# Side-chain swaps in a minibinder against Death-on-curing protein

The target was Death-on-curing protein from the Rhizobium/Agrobacterium group.

Target sequence: MARPLNKAGETDTFAFAAAYLYAIVKNHPFVDGNERTGYLAAFTFLYINNYVVNADNAQVITFVLAVAAGEIDEEGATRFLRDFTVALNR

Starting binder sequence: MSPEEQRIKANIINQLTTILGGIDLDELEEDLAVQMSISALLLMEYADISEDEFEPEIREIIRKMRERLQ

A model of the two together, with the target as the first chain:
């Protein structure tokens, strides 16, 4: 069973962005700025690494609030970012 | 600028407008305000977006972000 070793390592950029978002949101509970800051940090990190988030605003807000409420874990955040992000060709 | 680059730039302007709309940097904890400012300004730099592409409310917020990071 090698699953713990490889789950996040295959897509380090999205896992890193999700971990970054998750850390910001979880370290500052119940502050509106937490959610906005965490998402913007992840968005900017992905863009600098040649990915752009292409989710609509309602999807983003719902996602970030679900992370803050403990309804989505870090692996789920990784899936969301991967699923709603497109690669830039530059 | 290509049509694809224009669409990406418009997407970023729209998302920044949504994320920043109504924010009061002075009510955030300082580490959050600094992180938000760094993230927003880096994004604008990498995407080649100037503050004059935003509505006045957002331009004022961006101006405050630049002042905070001086």
């Amino acid at each position: 069973m090698a699953r713990p070793l490889n789950k996040a390592g295959e897509t380090d950029t999205f896992a890193f962005a999700a971990a970054y978002l998750y850390a910001i949101v979880k370290n500052h509970p119940f502050v509106d700025g937490n959610e906005r800051t965490g998402y913007l940090a992840a968005f900017t990190f992905l863009y600098i690494n040649n990915y752009v988030v292409n989710a609509d605003n309602a999807q983003v807000i719902t996602f970030v609030l679900a992370v803050a409420a403990g309804e989505i874990d870090e692996e789920g955040a990784t899936r969301f970012l991967r699923d709603f992000t497109v690669a830039l060709n530059r | 600028m290509s049509p694809e680059e224009q669409r990406i730039k418009a997407n970023i302007i729209n998302q920044l407008t949504t994320i920043l709309g109504g924010i009061d940097l002075d009510e955030l904890e300082e580490d959050l305000a600094v992180q938000m400012s760094i993230s927003a300004l880096l994004l604008m730099e990498y995407a080649d977006i100037s503050e004059d592409e935003f509505e006045p409310e957002i331009r004022e917020i961006i101006r405050k972000m630049r002042e905070r990071l001086q």

Binding was never measured; all structures and outcomes described here were computational predictions.

## Design 1: I23->V

Binder I23, in the loop between helices 1 and 2, lay against target R36. With I23->V in place, the binder appeared to roughly match the starting sequence in predicted affinity. Valine still reached R36, suggesting that the extra carbon of isoleucine added little. The starting sequence remained the working design.

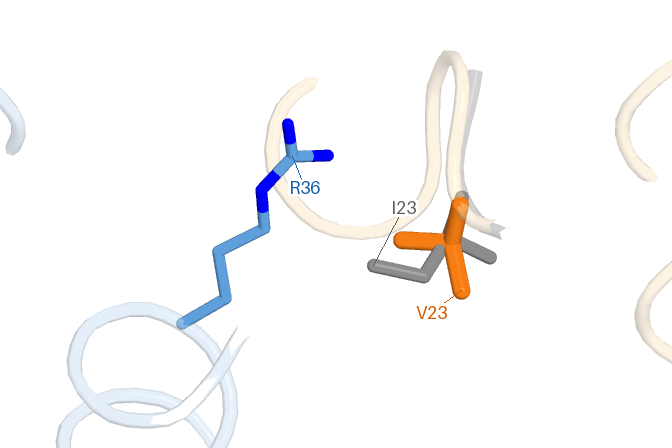
I23->V beside target R36, with the old side chain in gray, the new one in orange and the target in blue. These views use one predicted model apiece and draw its polar contacts as dashes; the discussion ignores those that don't recur across predictions.

## Design 2: Y46->F

Binder Y46, on helix 2, rested on target Y47 and I48. Against the working design, Y46->F was predicted to leave binding essentially unchanged. Phenylalanine kept both contacts, so the tyrosine hydroxyl was probably dispensable. The swap was not kept.

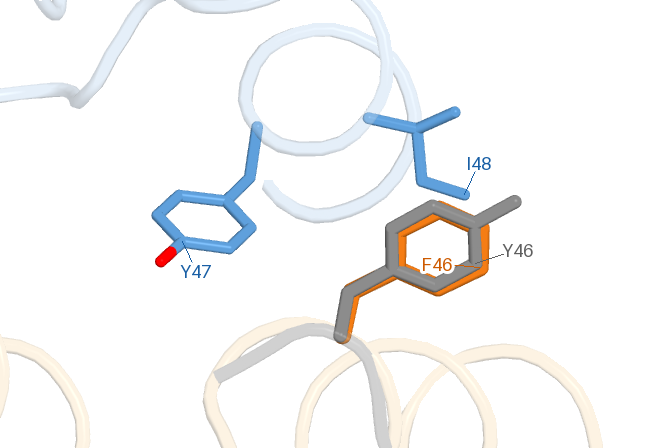
Y46->F beside target Y47 and I48.

## Design 3: L28->D and A47->K

Binder L28, in the loop, touched target G33, while binder A47 on helix 2 touched target Y47. With L28->D and A47->K installed, the binder was expected to prove far inferior. It could not be placed reliably on the target and was dropped. Either new charge may have disrupted a nonpolar contact, but neither was tested alone.

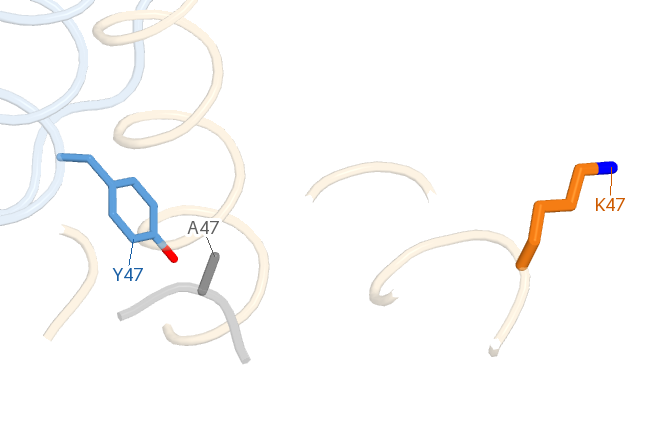
A47->K near target Y47, overlaid on the working design's pose.

## Design 4: M36->R and L42->R

On binder helix 2, M36 contacted target R36 and T37, and L42 contacted target I48. In the model, the variant carrying M36->R and L42->R seemed to bind much less strongly than the working design. Its placement was uncertain, and it was discarded. Repulsion between the new arginine at binder position 36 and target R36 was plausible, although L42->R could also have been responsible.

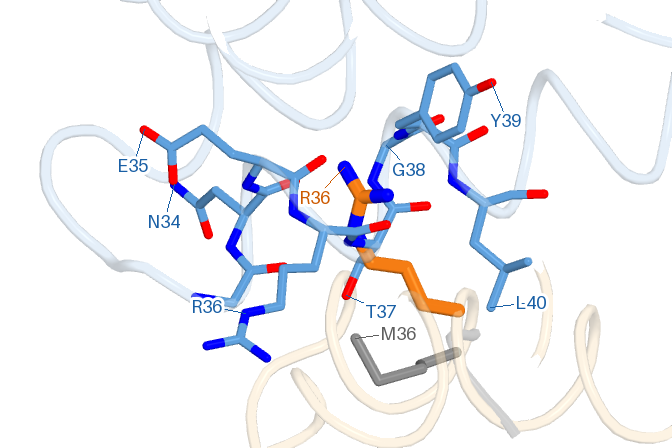
M36->R overlaid on the working design's pose, with target residues G33 through L40.

## Design 5: I12->L and L43->H

Binder I12 on helix 1 met target F43 and Y47, and binder L43 on helix 2 met the same rings and target T44. Together, I12->L and L43->H were predicted to leave the binder far less able to bind. No dependable complex emerged, and neither swap was kept. Polar histidine may have suited this aromatic patch poorly, or the different branching of leucine may have spoiled the fit.

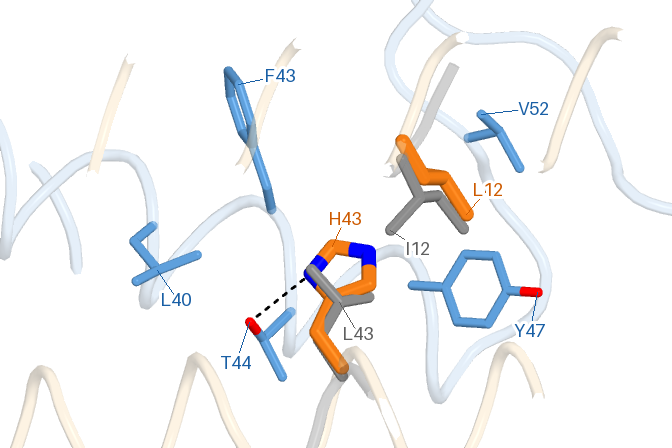
I12->L and L43->H among target L40, F43, T44, Y47 and V52.

## Design 6: I12->L and G22->A

Binder I12 leaned on target F43 and Y47, whereas G22 in the binder loop only grazed target R36. Pairing I12->L with G22->A sharply weakened computed affinity. The contacts could not be resolved, and the pair was dropped. The loop may have needed the backbone freedom of glycine, or position 12 the shape of isoleucine.

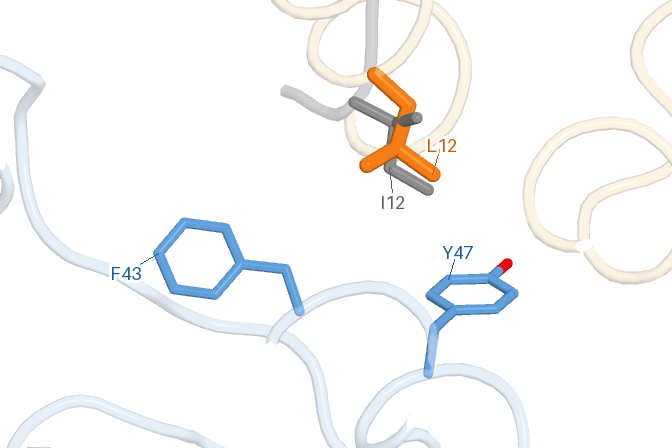
I12->L beside target F43 and Y47.

## Design 7: I12->L and Q35->V

Binder I12 adjoined target F43 and Y47; binder Q35, on helix 2, hydrogen-bonded to target Y20 and touched T37. With I12->L and Q35->V in place, the modelled binder appeared to fall far short of the working design. It had no reliable placement and was set aside. Valine could not have supplied the bond to Y20. However, I12->L had now featured in three steep losses, making it a suspect even though it was never tested alone.

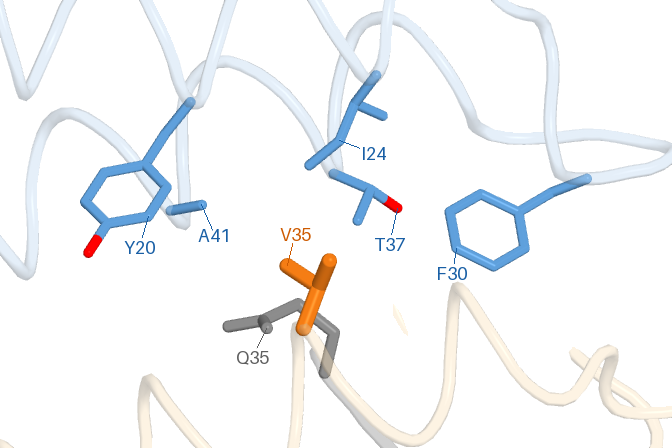
Q35->V among target Y20, I24, F30, T37 and A41.

## Design 8: L32->K

Binder L32, early in helix 2, sat against target H28, N34 and T37. Against the working design, L32->K was predicted to give a much poorer binder. The model settled on no trustworthy arrangement, and the swap was rejected. Partly burying a charged lysine was probably costly at this site.

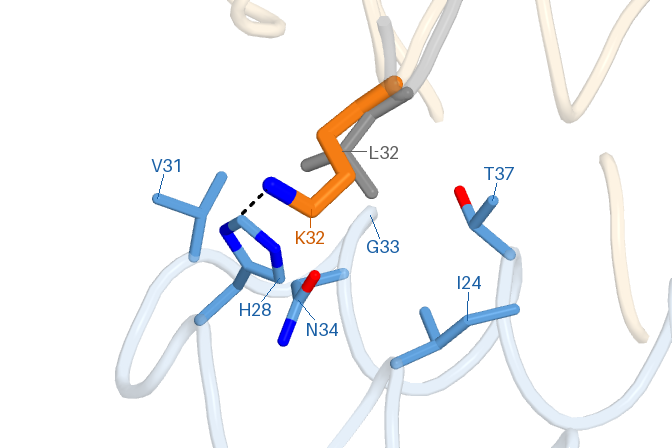
L32->K with nearby target residues, including H28, N34 and T37.

## Design 9: L32->V

The same binder leucine, touching target H28, N34 and T37, was next changed to valine. With L32->V installed, the binder was expected to prove superior. V32 kept the contacts with H28 and T37 but gave up N34, and binder Q35 gained a contact with target I24. A shorter, still nonpolar side chain may have let helix 2 seat more snugly. This became the working design.

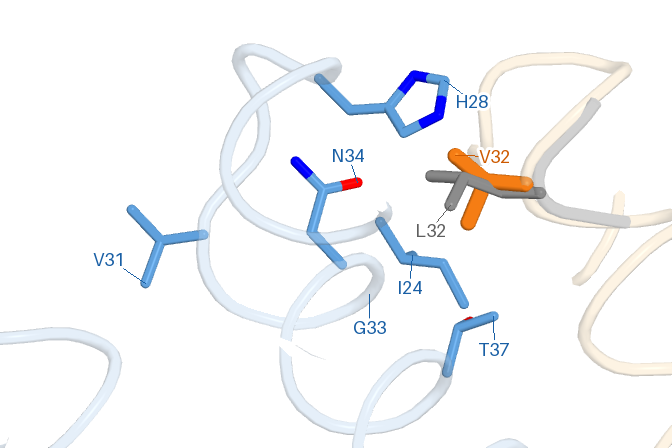
L32->V with nearby target residues, including I24, H28, N34 and T37.

## Design 10: Q15->E

Binder Q15, on helix 1, touched target F43 and hydrogen-bonded to target Y39 and the backbone of V53 and A55. The Q15->E variant seemed, by prediction, to bind far less strongly than the working design. Its interface was undefined, and it was dropped. Glutamate has nearly the shape of glutamine but is charged and lacks the amide hydrogen-bond donor, which probably broke this network.

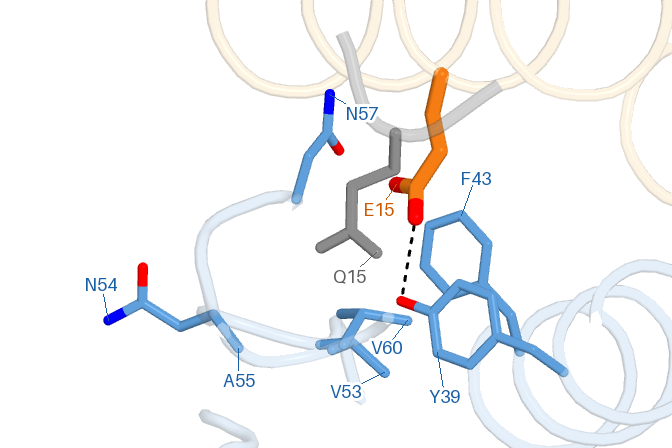
Q15->E with nearby target residues, including Y39, F43, V53 and A55.

## Design 11: I8->W and V32->E

Binder I8, on helix 1, touched target L88, and binder V32 touched target H28 and T37. The combination of I8->W and V32->E was computed to leave the binder less able to bind. W8 spread across target V52, N54, V86 and L88, while E32 met target H28, N34 and T37. Binder N11, however, lost its hydrogen bond to the target V53 backbone, and binder E29 lost contact with target F30. The bulky ring or the new charge may have shifted the binder, so added contacts were no guarantee of a gain. Neither swap was kept.

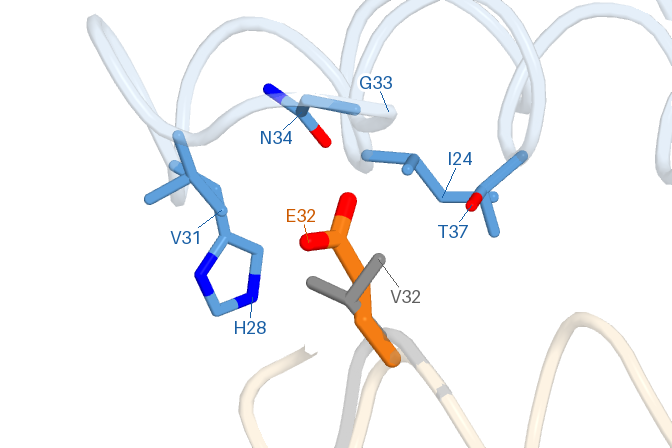
V32->E with nearby target residues, including H28, N34 and T37.

## Design 12: A40->Q

Binder A40, on helix 2, made only marginal contact with target L40. The A40->Q swap greatly weakened predicted affinity. No credible complex was obtained, and alanine was retained. So slight a contact did not explain the loss; perhaps there was no room for a longer, polar side chain.

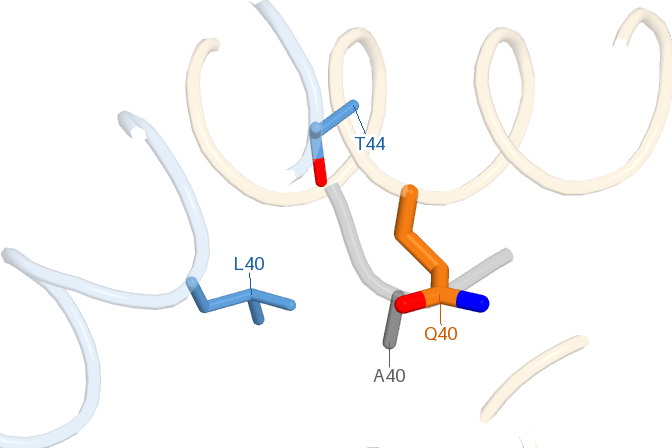
A40->Q beside target L40 and T44.

## Design 13: I23->M and M36->A

Binder I23 and M36 both lay against target R36, and M36 also met target T37. With I23->M and M36->A in place, the binder appeared about level with the working design in modelled affinity. M23 still touched target R36, while A36 touched only T37. Binder Q35 gained target A41, but binder Q15, L16 and E29 lost their links to target A55, L40 and F30, respectively. Methionine thus seemed nonessential at position 36, though I23->M may have compensated. The working design was unchanged.

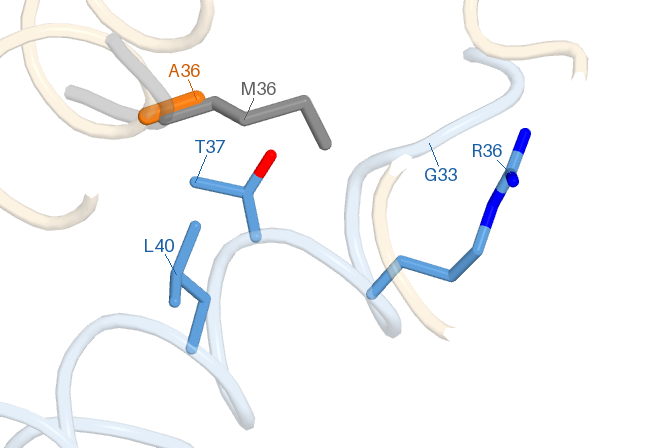
M36->A among target G33, R36, T37 and L40.

## Design 14: L42->I and Y46->E

On binder helix 2, L42 now contacted target T44 and I48, and Y46 contacted target Y47 and I48. Against the working design, L42->I with Y46->E was predicted to give a better binder. I42 touched only T44, and E46 kept both partners of the tyrosine, so the contacts did not explain the gain. Attraction between E46 and target R90 was conceivable, but neither swap could be credited alone. Both joined L32->V in the working design.

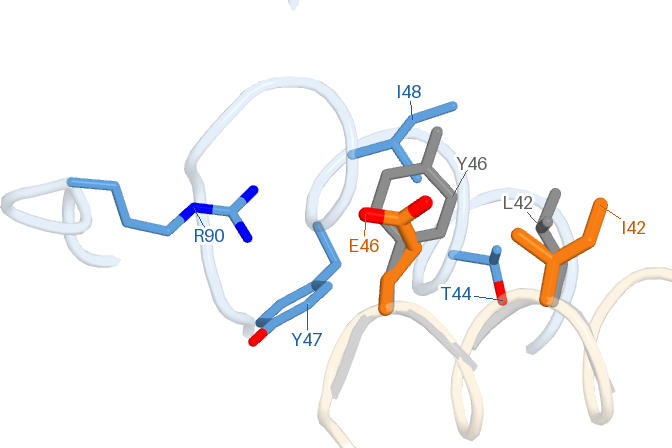
L42->I and Y46->E with target T44, Y47, I48 and R90.

## Design 15: Q15->H and L20->E

On binder helix 1, Q15 bonded to target Y39, V53 and A55 and touched F43, while L20 only brushed target R36 and L40. With Q15->H and L20->E installed, the binder was expected to prove much weaker. It could not be positioned with confidence and was discarded. Histidine may have missed the hydrogen-bond geometry of glutamine, or glutamate may have been poorly tolerated near nonpolar L40.

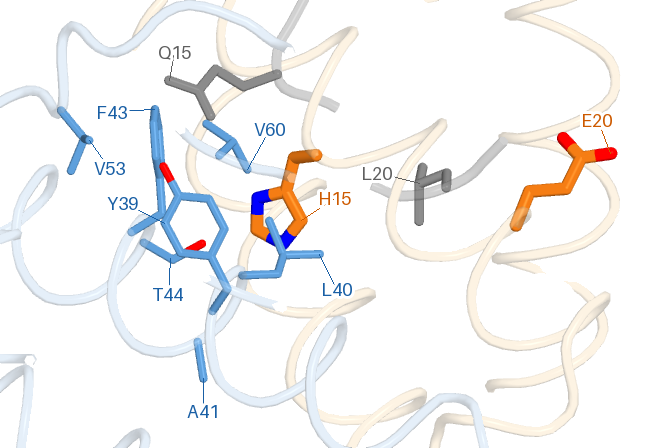
Q15->H and L20->E overlaid on the working design's pose, with target residues including Y39, L40, F43 and V53.

## Design 16: Q35->L

Binder Q35 hydrogen-bonded to target Y20 and rested on target I24 and T37. The Q35->L swap weakened computed affinity. Leucine preserved the contacts with I24 and T37 but lost the hydrogen bond, the likely cause of the decline. The swap was not kept.

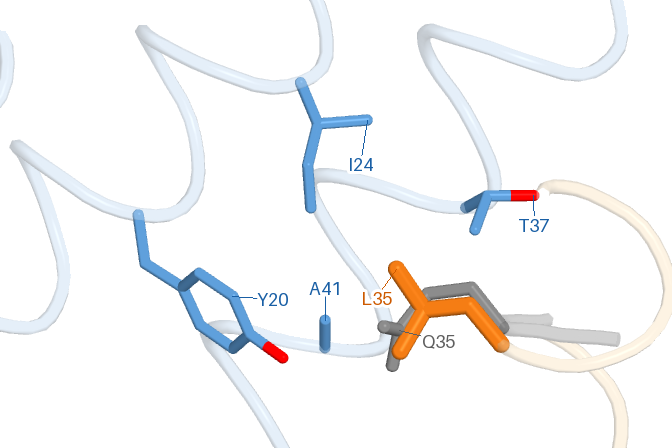
Q35->L among target Y20, I24, T37 and A41.

## The final design and what the predictions favored

The best overall was design 14, which carried L32->V, L42->I and Y46->E and was predicted to bind far better than the starting binder.

Final binder sequence: MSPEEQRIKANIINQLTTILGGIDLDELEEDVAVQMSISALILMEEADISEDEFEPEIREIIRKMRERLQ

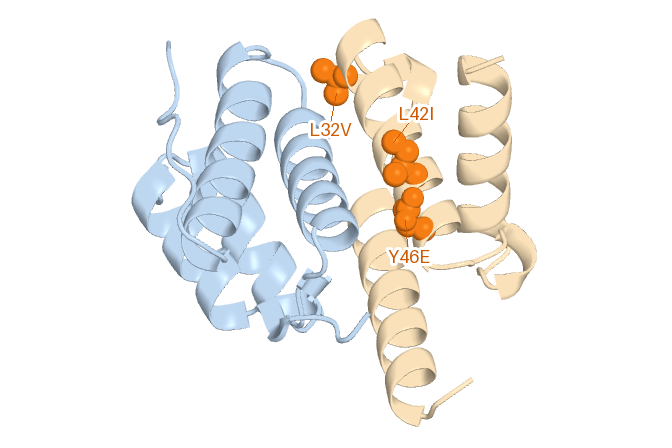
The final complex, with the target in pale blue, the binder in pale orange and the swapped side chains as orange spheres.

The predictions favored a nonpolar core, with binder I12, L16, I19 and L43 covering the target patch around L40, F43 and Y47. Beside it they favored glutamine at binder positions 15 and 35, the first bonding to target Y39 and the V53 and A55 backbone, the second to target Y20. Binder position 32 did best with a compact valine and position 40 with alanine, while I42 and E46 were favored as a pair. Positions 23 and 46 tolerated conservative swaps.

The predictions disfavored glutamate at binder position 15, lysine at 32, leucine at 35 and glutamine at 40. Evidence from paired swaps also argued, less firmly, against leucine at 12, histidine at 15 or 43, and the charges tried at 20, 28, 36, 42 and 47.